A tyrosine sat on a β-strand near the N-terminus of the target, among valines and an isoleucine, with lysines on the strands nearby. The target was TsaE, a tRNA threonylcarbamoyladenosine biosynthesis protein from an unclassified Hydrogenobaculum, and the starting design was a 70-residue minibinder. Every structure and outcome here was computed, and none was measured in an experiment.

Target sequence: MQTRYVIDVVTLEKLDDFVLSIKDLIKISDIVCLEGELGAGKTTFVKAFLKTYNFYDVSSPTFSIINEYRLKDFDVLHVDFYRVEDTKTFTDYIKEKQNTAITFIEWPKGIKCTKKLSIKDVGKDERIFKLCL

Starting binder: MSKKAQFPLGEAKDIAKFLKKLPKLLEERFKDKEFSFSLSSGDFFEVEVDDFSDEELEELALIVKRAMRQ

Here is the predicted structure of the unmutated complex.
Amino acid sequence: MQTRYVIDVVTLEKLDDFVLSIKDLIKISDIVCLEGELGAGKTTFVKAFLKTYNFYDVSSPTFSIINEYRLKDFDVLHVDFYRVEDTKTFTDYIKEKQNTAITFIEWPKGIKCTKKLSIKDVGKDERIFKLCL
Amino acid sequence: MSKKAQFPLGEAKDIAKFLKKLPKLLEERFKDKEFSFSLSSGDFFEVEVDDFSDEELEELALIVKRAMRQ
Repeated sequence: MQTRYVIDVVTLEKLDDFVLSIKDLIKISDIVCLEGELGAGKTTFVKAFLKTYNFYDVSSPTFSIINEYRLKDFDVLHVDFYRVEDTKTFTDYIKEKQNTAITFIEWPKGIKCTKKLSIKDVGKDERIFKLCL
Repeated sequence: MSKKAQFPLGEAKDIAKFLKKLPKLLEERFKDKEFSFSLSSGDFFEVEVDDFSDEELEELALIVKRAMRQ
């Protein structure tokens, strides 16, 4: 089986363009695991994704653990497991919603991802965004 | 191991110029590697590569995107 990636090198100013180009590759039922160092742009990516659906009232889930956004045709779950030791209850909820939601997980802690987005800071205000399909 | 990397074309100012210069840039940097390119539907430039590490994929991305911007 061949591993497939969509990759871009963008500034934060151009992130919206990249997200628009790949948004249709992220589908209902996807669990997208976001990987990258603290401050790499994981939350910024999710905000940009929701912006392509005209949804702007987006906050970081670091303290709330799960933020749920109800869009016209599906839900978006934005999850941050950084502060969470036992993820089982949250994982059960994510799986219950999976067929009607797109889930983005920061710090995934063992949950099975359907896709992975990695973000690496490469200097000059640029980041490599790599979506593994 | 074979990998397929797709890069959005949205920043390319001159696709013909980019396609003309890219093979030489990649051959100079990755002398002993095999790769092929294509344009795919949906506005992506596609590179198929063999035995590329994560670091080599990152370097490939920088070369490709910088060539698109020229």

The binder's first strand paired with that target strand, making backbone hydrogen bonds to Thr3, Tyr5 and Ile7. Its second helix reached the target's Asp8, Val9, Lys120, Glu126, Ile128 and Lys130. Each trial mutated the best design so far, the baseline, and was compared with it.

The first trial was Ala5→Glu, in the binder's first strand. Put simply, the binder was predicted to stick far less tightly. Alanine had only grazed the target's Tyr5 and Ile7, and with glutamate no reliable complex emerged. A charge was probably hard to accommodate beside those hydrophobic side chains.

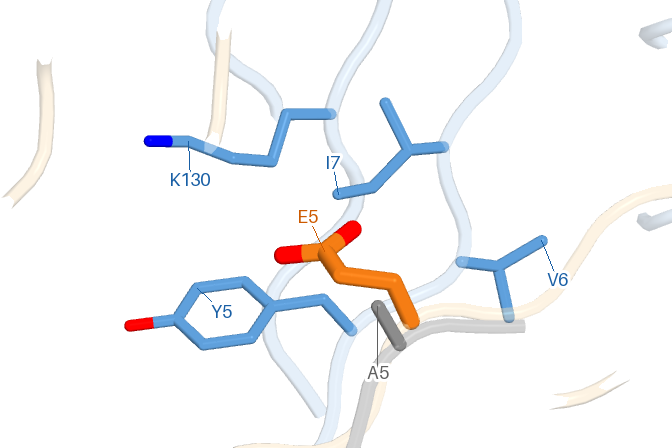
Binder Ala5→Glu, laid onto the baseline's pose near the target's Tyr5, Val6, Ile7 and Lys130, with the old side chain gray, the new one orange and target residues blue. Each close-up shows one of several predicted models, with close polar atoms joined by dashes; the text counts only contacts that most of the models share.

Ser2→Gln and Phe7→Met came next, in the same strand. For this binder, the pair hindered predicted binding. Position 2 traded a hydrogen bond to the target's Gln2 for a backbone bond to Thr3, while methionine still met the target's Ile7. The helix gained contacts, but binder Gln6 and Phe44 left the target's Val6, and Pro8 left its Ser21. Neither mutation could be blamed alone.

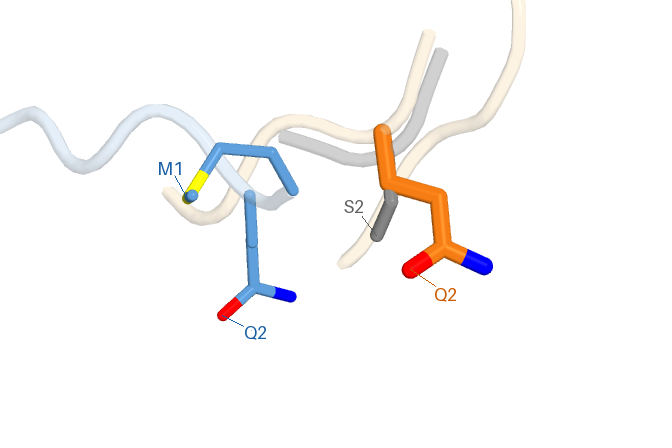
Binder Ser2→Gln beside the target's Met1 and Gln2.

For Gln6→Lys with Glu48→Asn, the computation gave much weaker binding. Lysine kept the strand pairing but put a positive charge near the target's Arg4. Asparagine, in the binder's third strand, lost glutamate's hydrogen bond to the target's Gln2. Repulsion was a plausible cause, though the two effects were not separated.

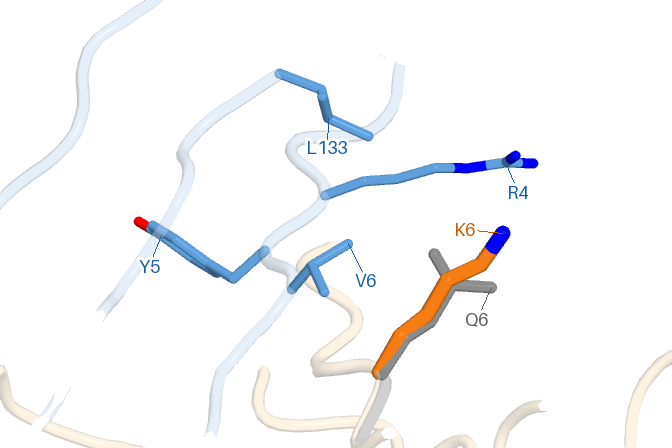
Binder Gln6→Lys with the target's Arg4, Tyr5, Val6 and Leu133.

Asp54→Glu, in the second helix, left the binder predicted to stick about as before. The longer acid kept the salt bridge to the target's Lys130 and added a hydrogen bond to its Tyr5, with no evident benefit.

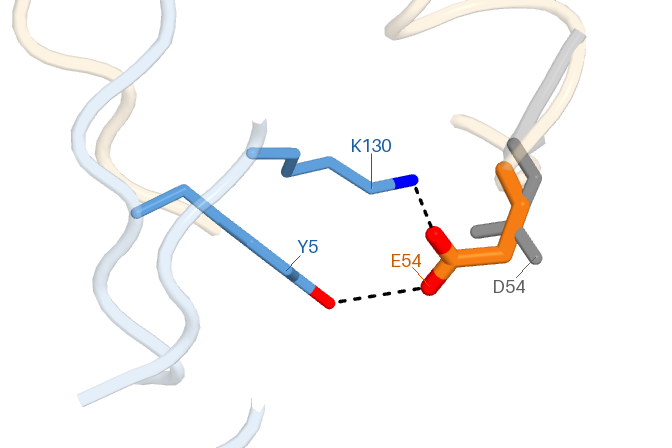
Binder Asp54→Glu with the target's Tyr5 and Lys130.

Ala5→Ser and Glu48→Gln together hindered modelled binding severely, leaving no dependable placement on the target. Serine brought a hydroxyl to the spot beside the target's Tyr5 and Ile7, and glutamine neutralized the side chain that had bonded to its Gln2. Either or both could have been responsible.

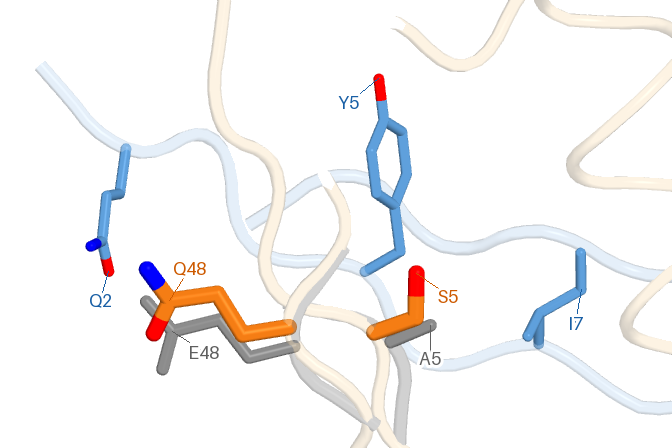
Binder Ala5→Ser and Glu48→Gln with the target's Gln2, Tyr5 and Ile7.

Glu11→Lys, in a loop, was combined with Glu58→Arg, in the second helix. Computed binding was far weaker, and the complex could not be modelled with confidence. Binder Glu11 had sat close to the target's Asp8, so a lysine there might have relieved repulsion. Binder Glu58, however, had formed a salt bridge with the target's Lys120, and an arginine facing that lysine seemed the likelier problem.

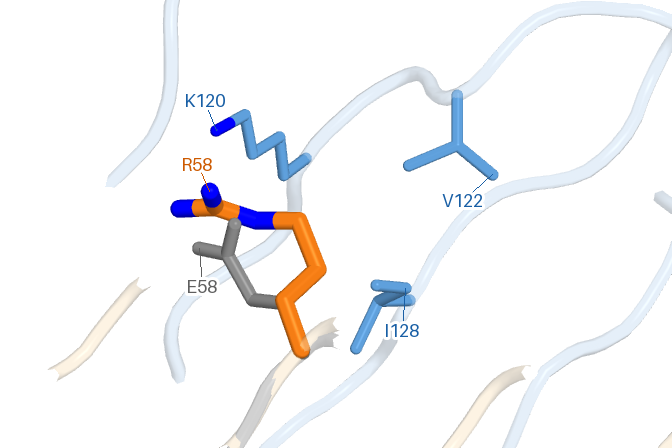
Binder Glu58→Arg, laid onto the baseline's pose near the target's Lys120, Val122 and Ile128.

With Ser2→Thr and Lys4→Ile, the binder was expected to hold on about as tightly as before. Threonine rested against the target's Gln2 and made a backbone bond to Thr3. Isoleucine preserved the strand pairing and added contact with the target's Arg4, which also gained a salt bridge from binder Glu46. Against that, serine's hydrogen bond was gone and binder Pro8 slipped off the target's Ser21.

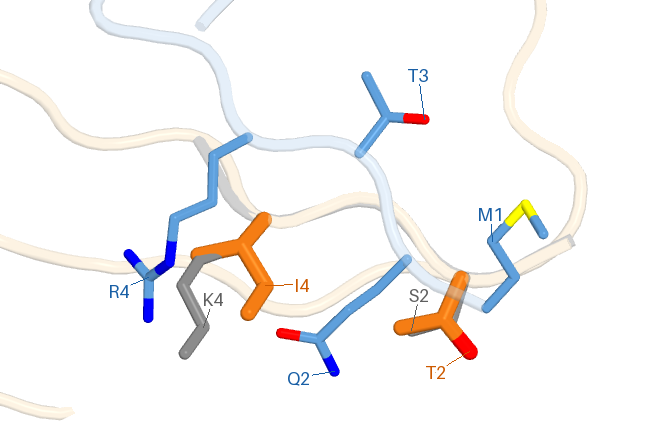
Binder Ser2→Thr and Lys4→Ile along the target's Met1, Gln2, Thr3 and Arg4.

Phe7→Glu hurt predicted binding badly. The phenyl ring had lain against the target's Ile7, whereas the glutamate variant had no trustworthy bound structure. Putting a carboxylate into a hydrophobic contact probably cost both packing and hydration.

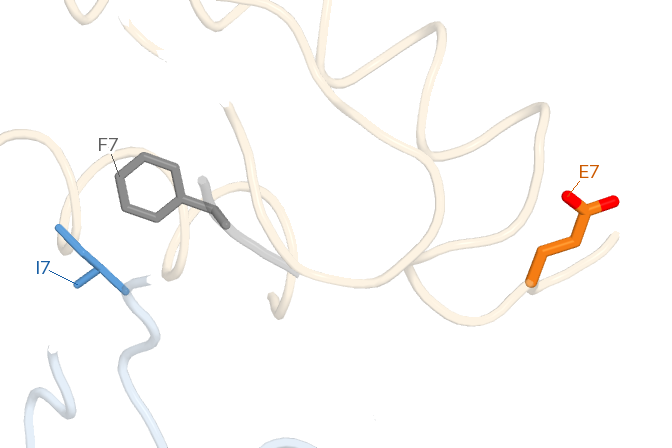
Binder Phe7→Glu, laid onto the baseline's pose beside the target's Ile7.

For Phe7→Leu, the computed result was weaker binding. Leucine still touched the target's Ile7, but the interface shifted as it had in the methionine trial: the helix gained contacts while those with the target's Val6 and Ser21 fell away. Hydrophobicity alone apparently could not replace the ring's size and shape.

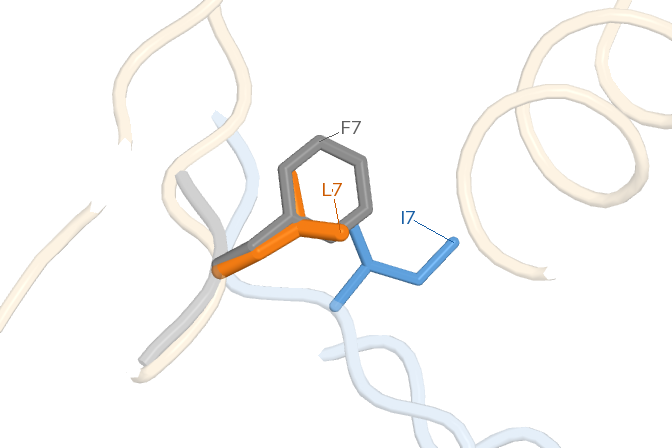
Binder Phe7→Leu beside the target's Ile7.

Glu58→Asp made the binder stick more tightly in the prediction. Glutamate had bridged to the target's Lys120, while the shorter aspartate bridged to both Lys120 and Lys130 and stayed against Ile128. Binder Leu62 also reached the target's Ile128, although binder Asp54 gave up its salt bridge to Lys130. The shorter acid seemed to fit better between the lysines, and this design became the baseline.

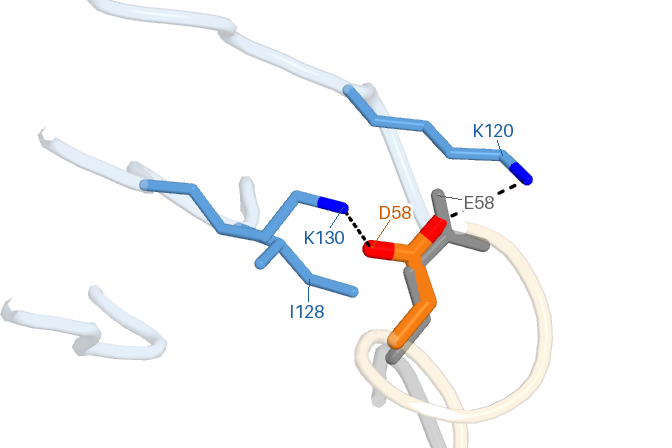
Binder Glu58→Asp with the target's Lys120, Ile128 and Lys130.

On that background, Lys4→Ile with Gln6→Met helped predicted binding, and both were carried forward. Isoleucine again added contact with the target's Arg4 and removed a positive charge from its vicinity. Methionine kept glutamine's backbone bonds and offered the target's Val6 a more hydrophobic neighbor. Lys4→Ile had brought no gain in its earlier pairing, but with a different partner and background, that did not prove methionine deserved the credit.

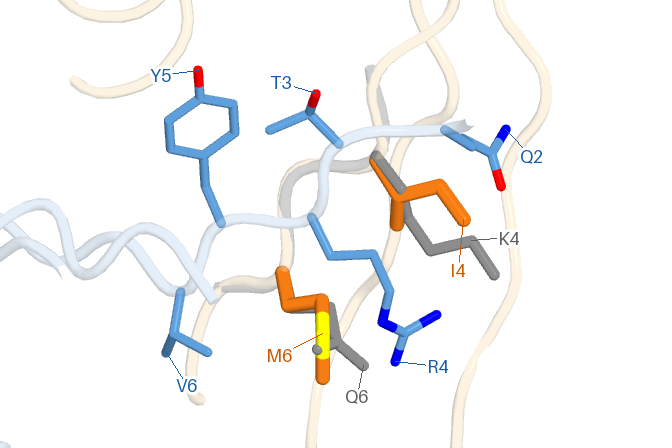
Binder Lys4→Ile and Gln6→Met along the target's Gln2, Thr3, Arg4, Tyr5 and Val6.

Computed binding was essentially unaltered by Ser53→Thr. Neither residue made lasting contact with the target from this binder loop, and the baseline stayed as it was.

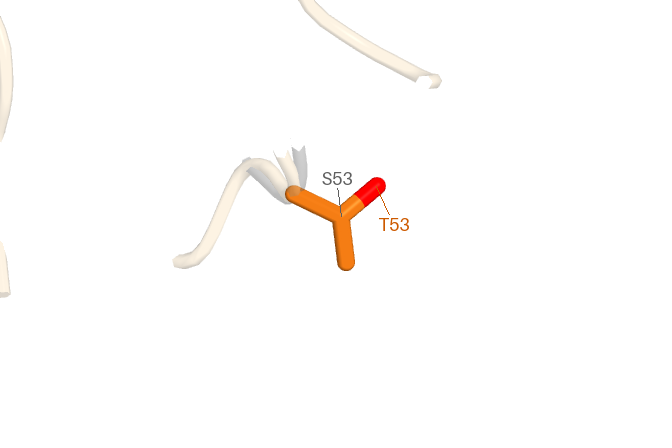
Binder Ser53→Thr, with no target residue close enough to draw.

Gly42→Pro, in another loop, left the binder predicted to stick much as before. Proline restricts a backbone far more than glycine does, but this position stayed clear of the target either way.

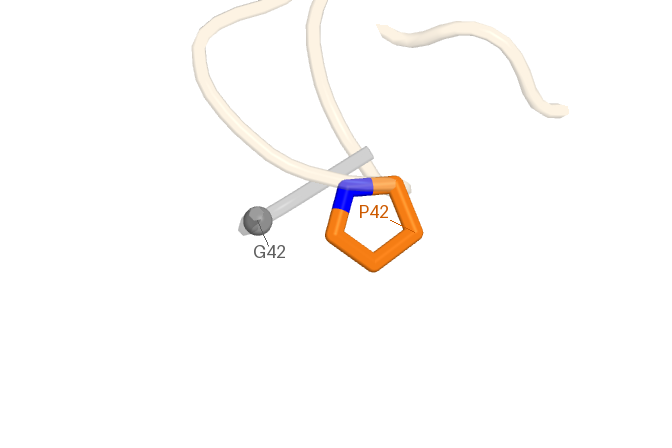
Binder Gly42→Pro, with the old binder laid onto the new pose and no target residue close enough to draw.

Ser2→Ile with Gly10→Ser was roughly neutral for modelled binding. Isoleucine kept the backbone bond to the target's Thr3 and leaned on Gln2, while loop position 10 remained out of contact. The target's Gln2 lost its hydrogen bonds from binder positions 2 and 48, which suggested they were dispensable here.

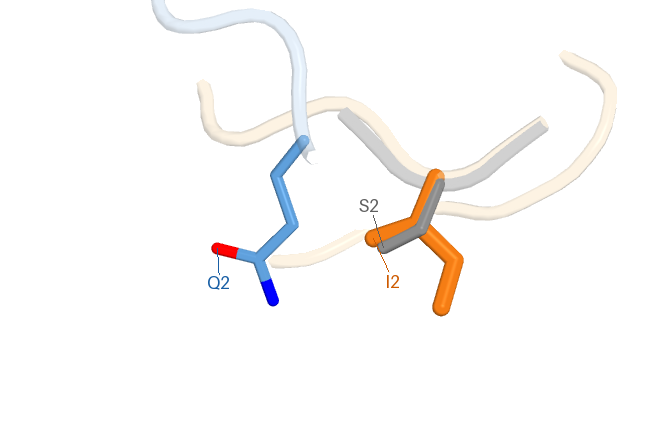
Binder Ser2→Ile beside the target's Gln2.

For Ala5→Val with Gly10→Ser, the computation showed little change in binding. Valine made fuller contact with the target's Ile7 than alanine had, while binder Ser2 lost its backbone bond to the target's Thr3. Together with the glutamate and serine trials, this suggested that position 5 preferred a small nonpolar side chain.

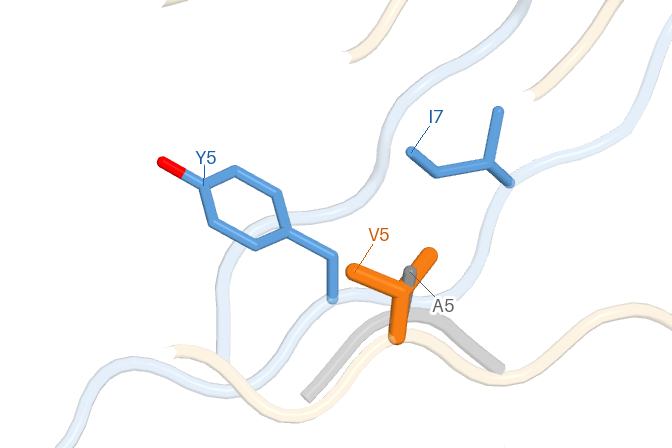
Binder Ala5→Val with the target's Tyr5 and Ile7.

Phe7→Val was predicted to loosen the binder's grip. The small side chain scarcely reached the target's Ile7. Binder Ala61 picked up contact with that isoleucine, but Pro8 left the target's Ser21 and Ser2 lost its backbone bond to the target's Thr3. Valine probably left too much of the ring's space unfilled.

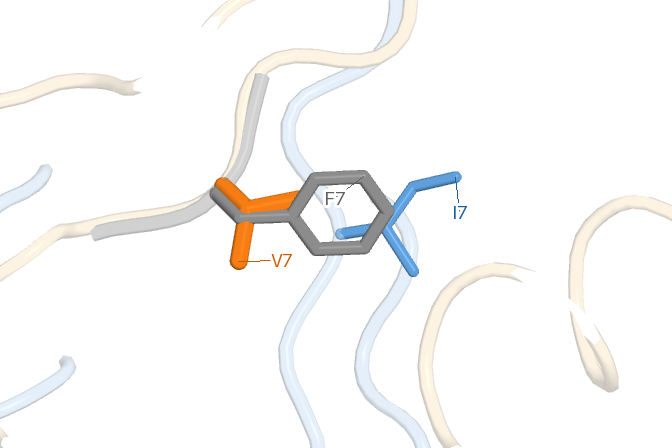
Binder Phe7→Val beside the target's Ile7.

Phe7→Leu, tried again on the updated baseline, once more hindered predicted binding. Leucine touched the target's Ile7, as did binder Leu57 and Ala61, yet Pro8 again lost the target's Ser21. The improvements elsewhere had apparently not made the ring replaceable.

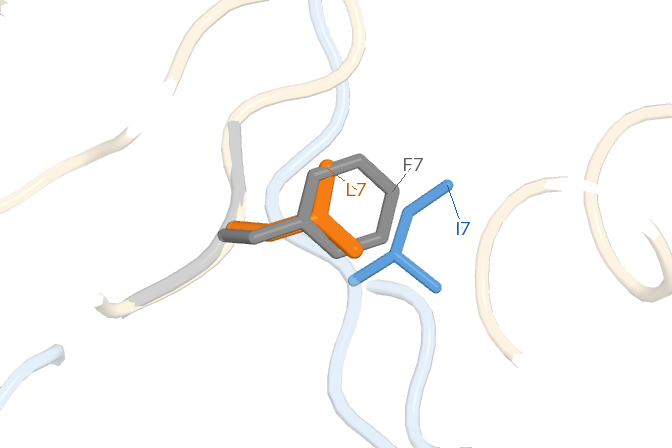
Binder Phe7→Leu with the target's Ile7.

The best design overall carried Lys4→Ile, Gln6→Met and Glu58→Asp. Its interface was modelled with confidence, and its predicted binding was far better than the starting design's.

Final binder: MSKIAMFPLGEAKDIAKFLKKLPKLLEERFKDKEFSFSLSSGDFFEVEVDDFSDEELDELALIVKRAMRQ

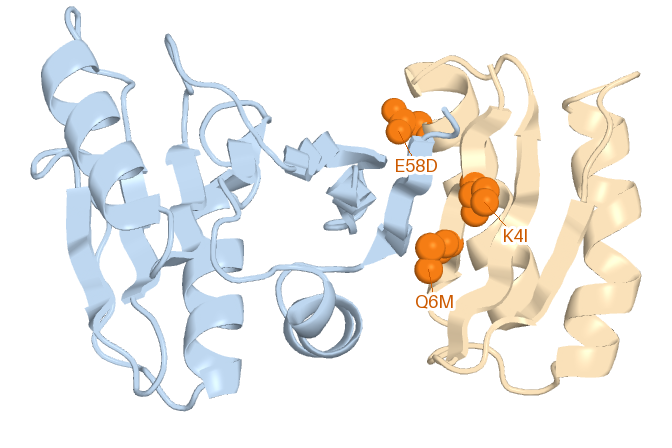
The final complex, with the target pale blue, the binder pale orange and side chains that differ from the start as orange spheres.

For this target, the predictions favored a binder strand paired with the backbone of Thr3, Tyr5 and Ile7. Along that strand they favored phenylalanine at binder position 7 against the target's Ile7, alanine or valine at position 5, and hydrophobic residues at 4 and 6, as a pair, beside the target's Arg4 and Val6. In the helix, they favored a short acid at 58 between the target's Lys120 and Lys130. Binder Leu57 and Leu62 covered the target's Tyr5, Val9 and Ile128, and binder Lys65 and Arg69 paired with its Asp8 and Glu126, though these four were never varied.

The predictions argued against acids at binder positions 5 and 7, and against trading the ring at 7 for an aliphatic side chain. Positive charges at 6 and 58, a serine at 5 and replacements for Glu48 also looked risky, on evidence from paired mutations only. The changes tried at loop positions 10, 42 and 53 made little apparent difference.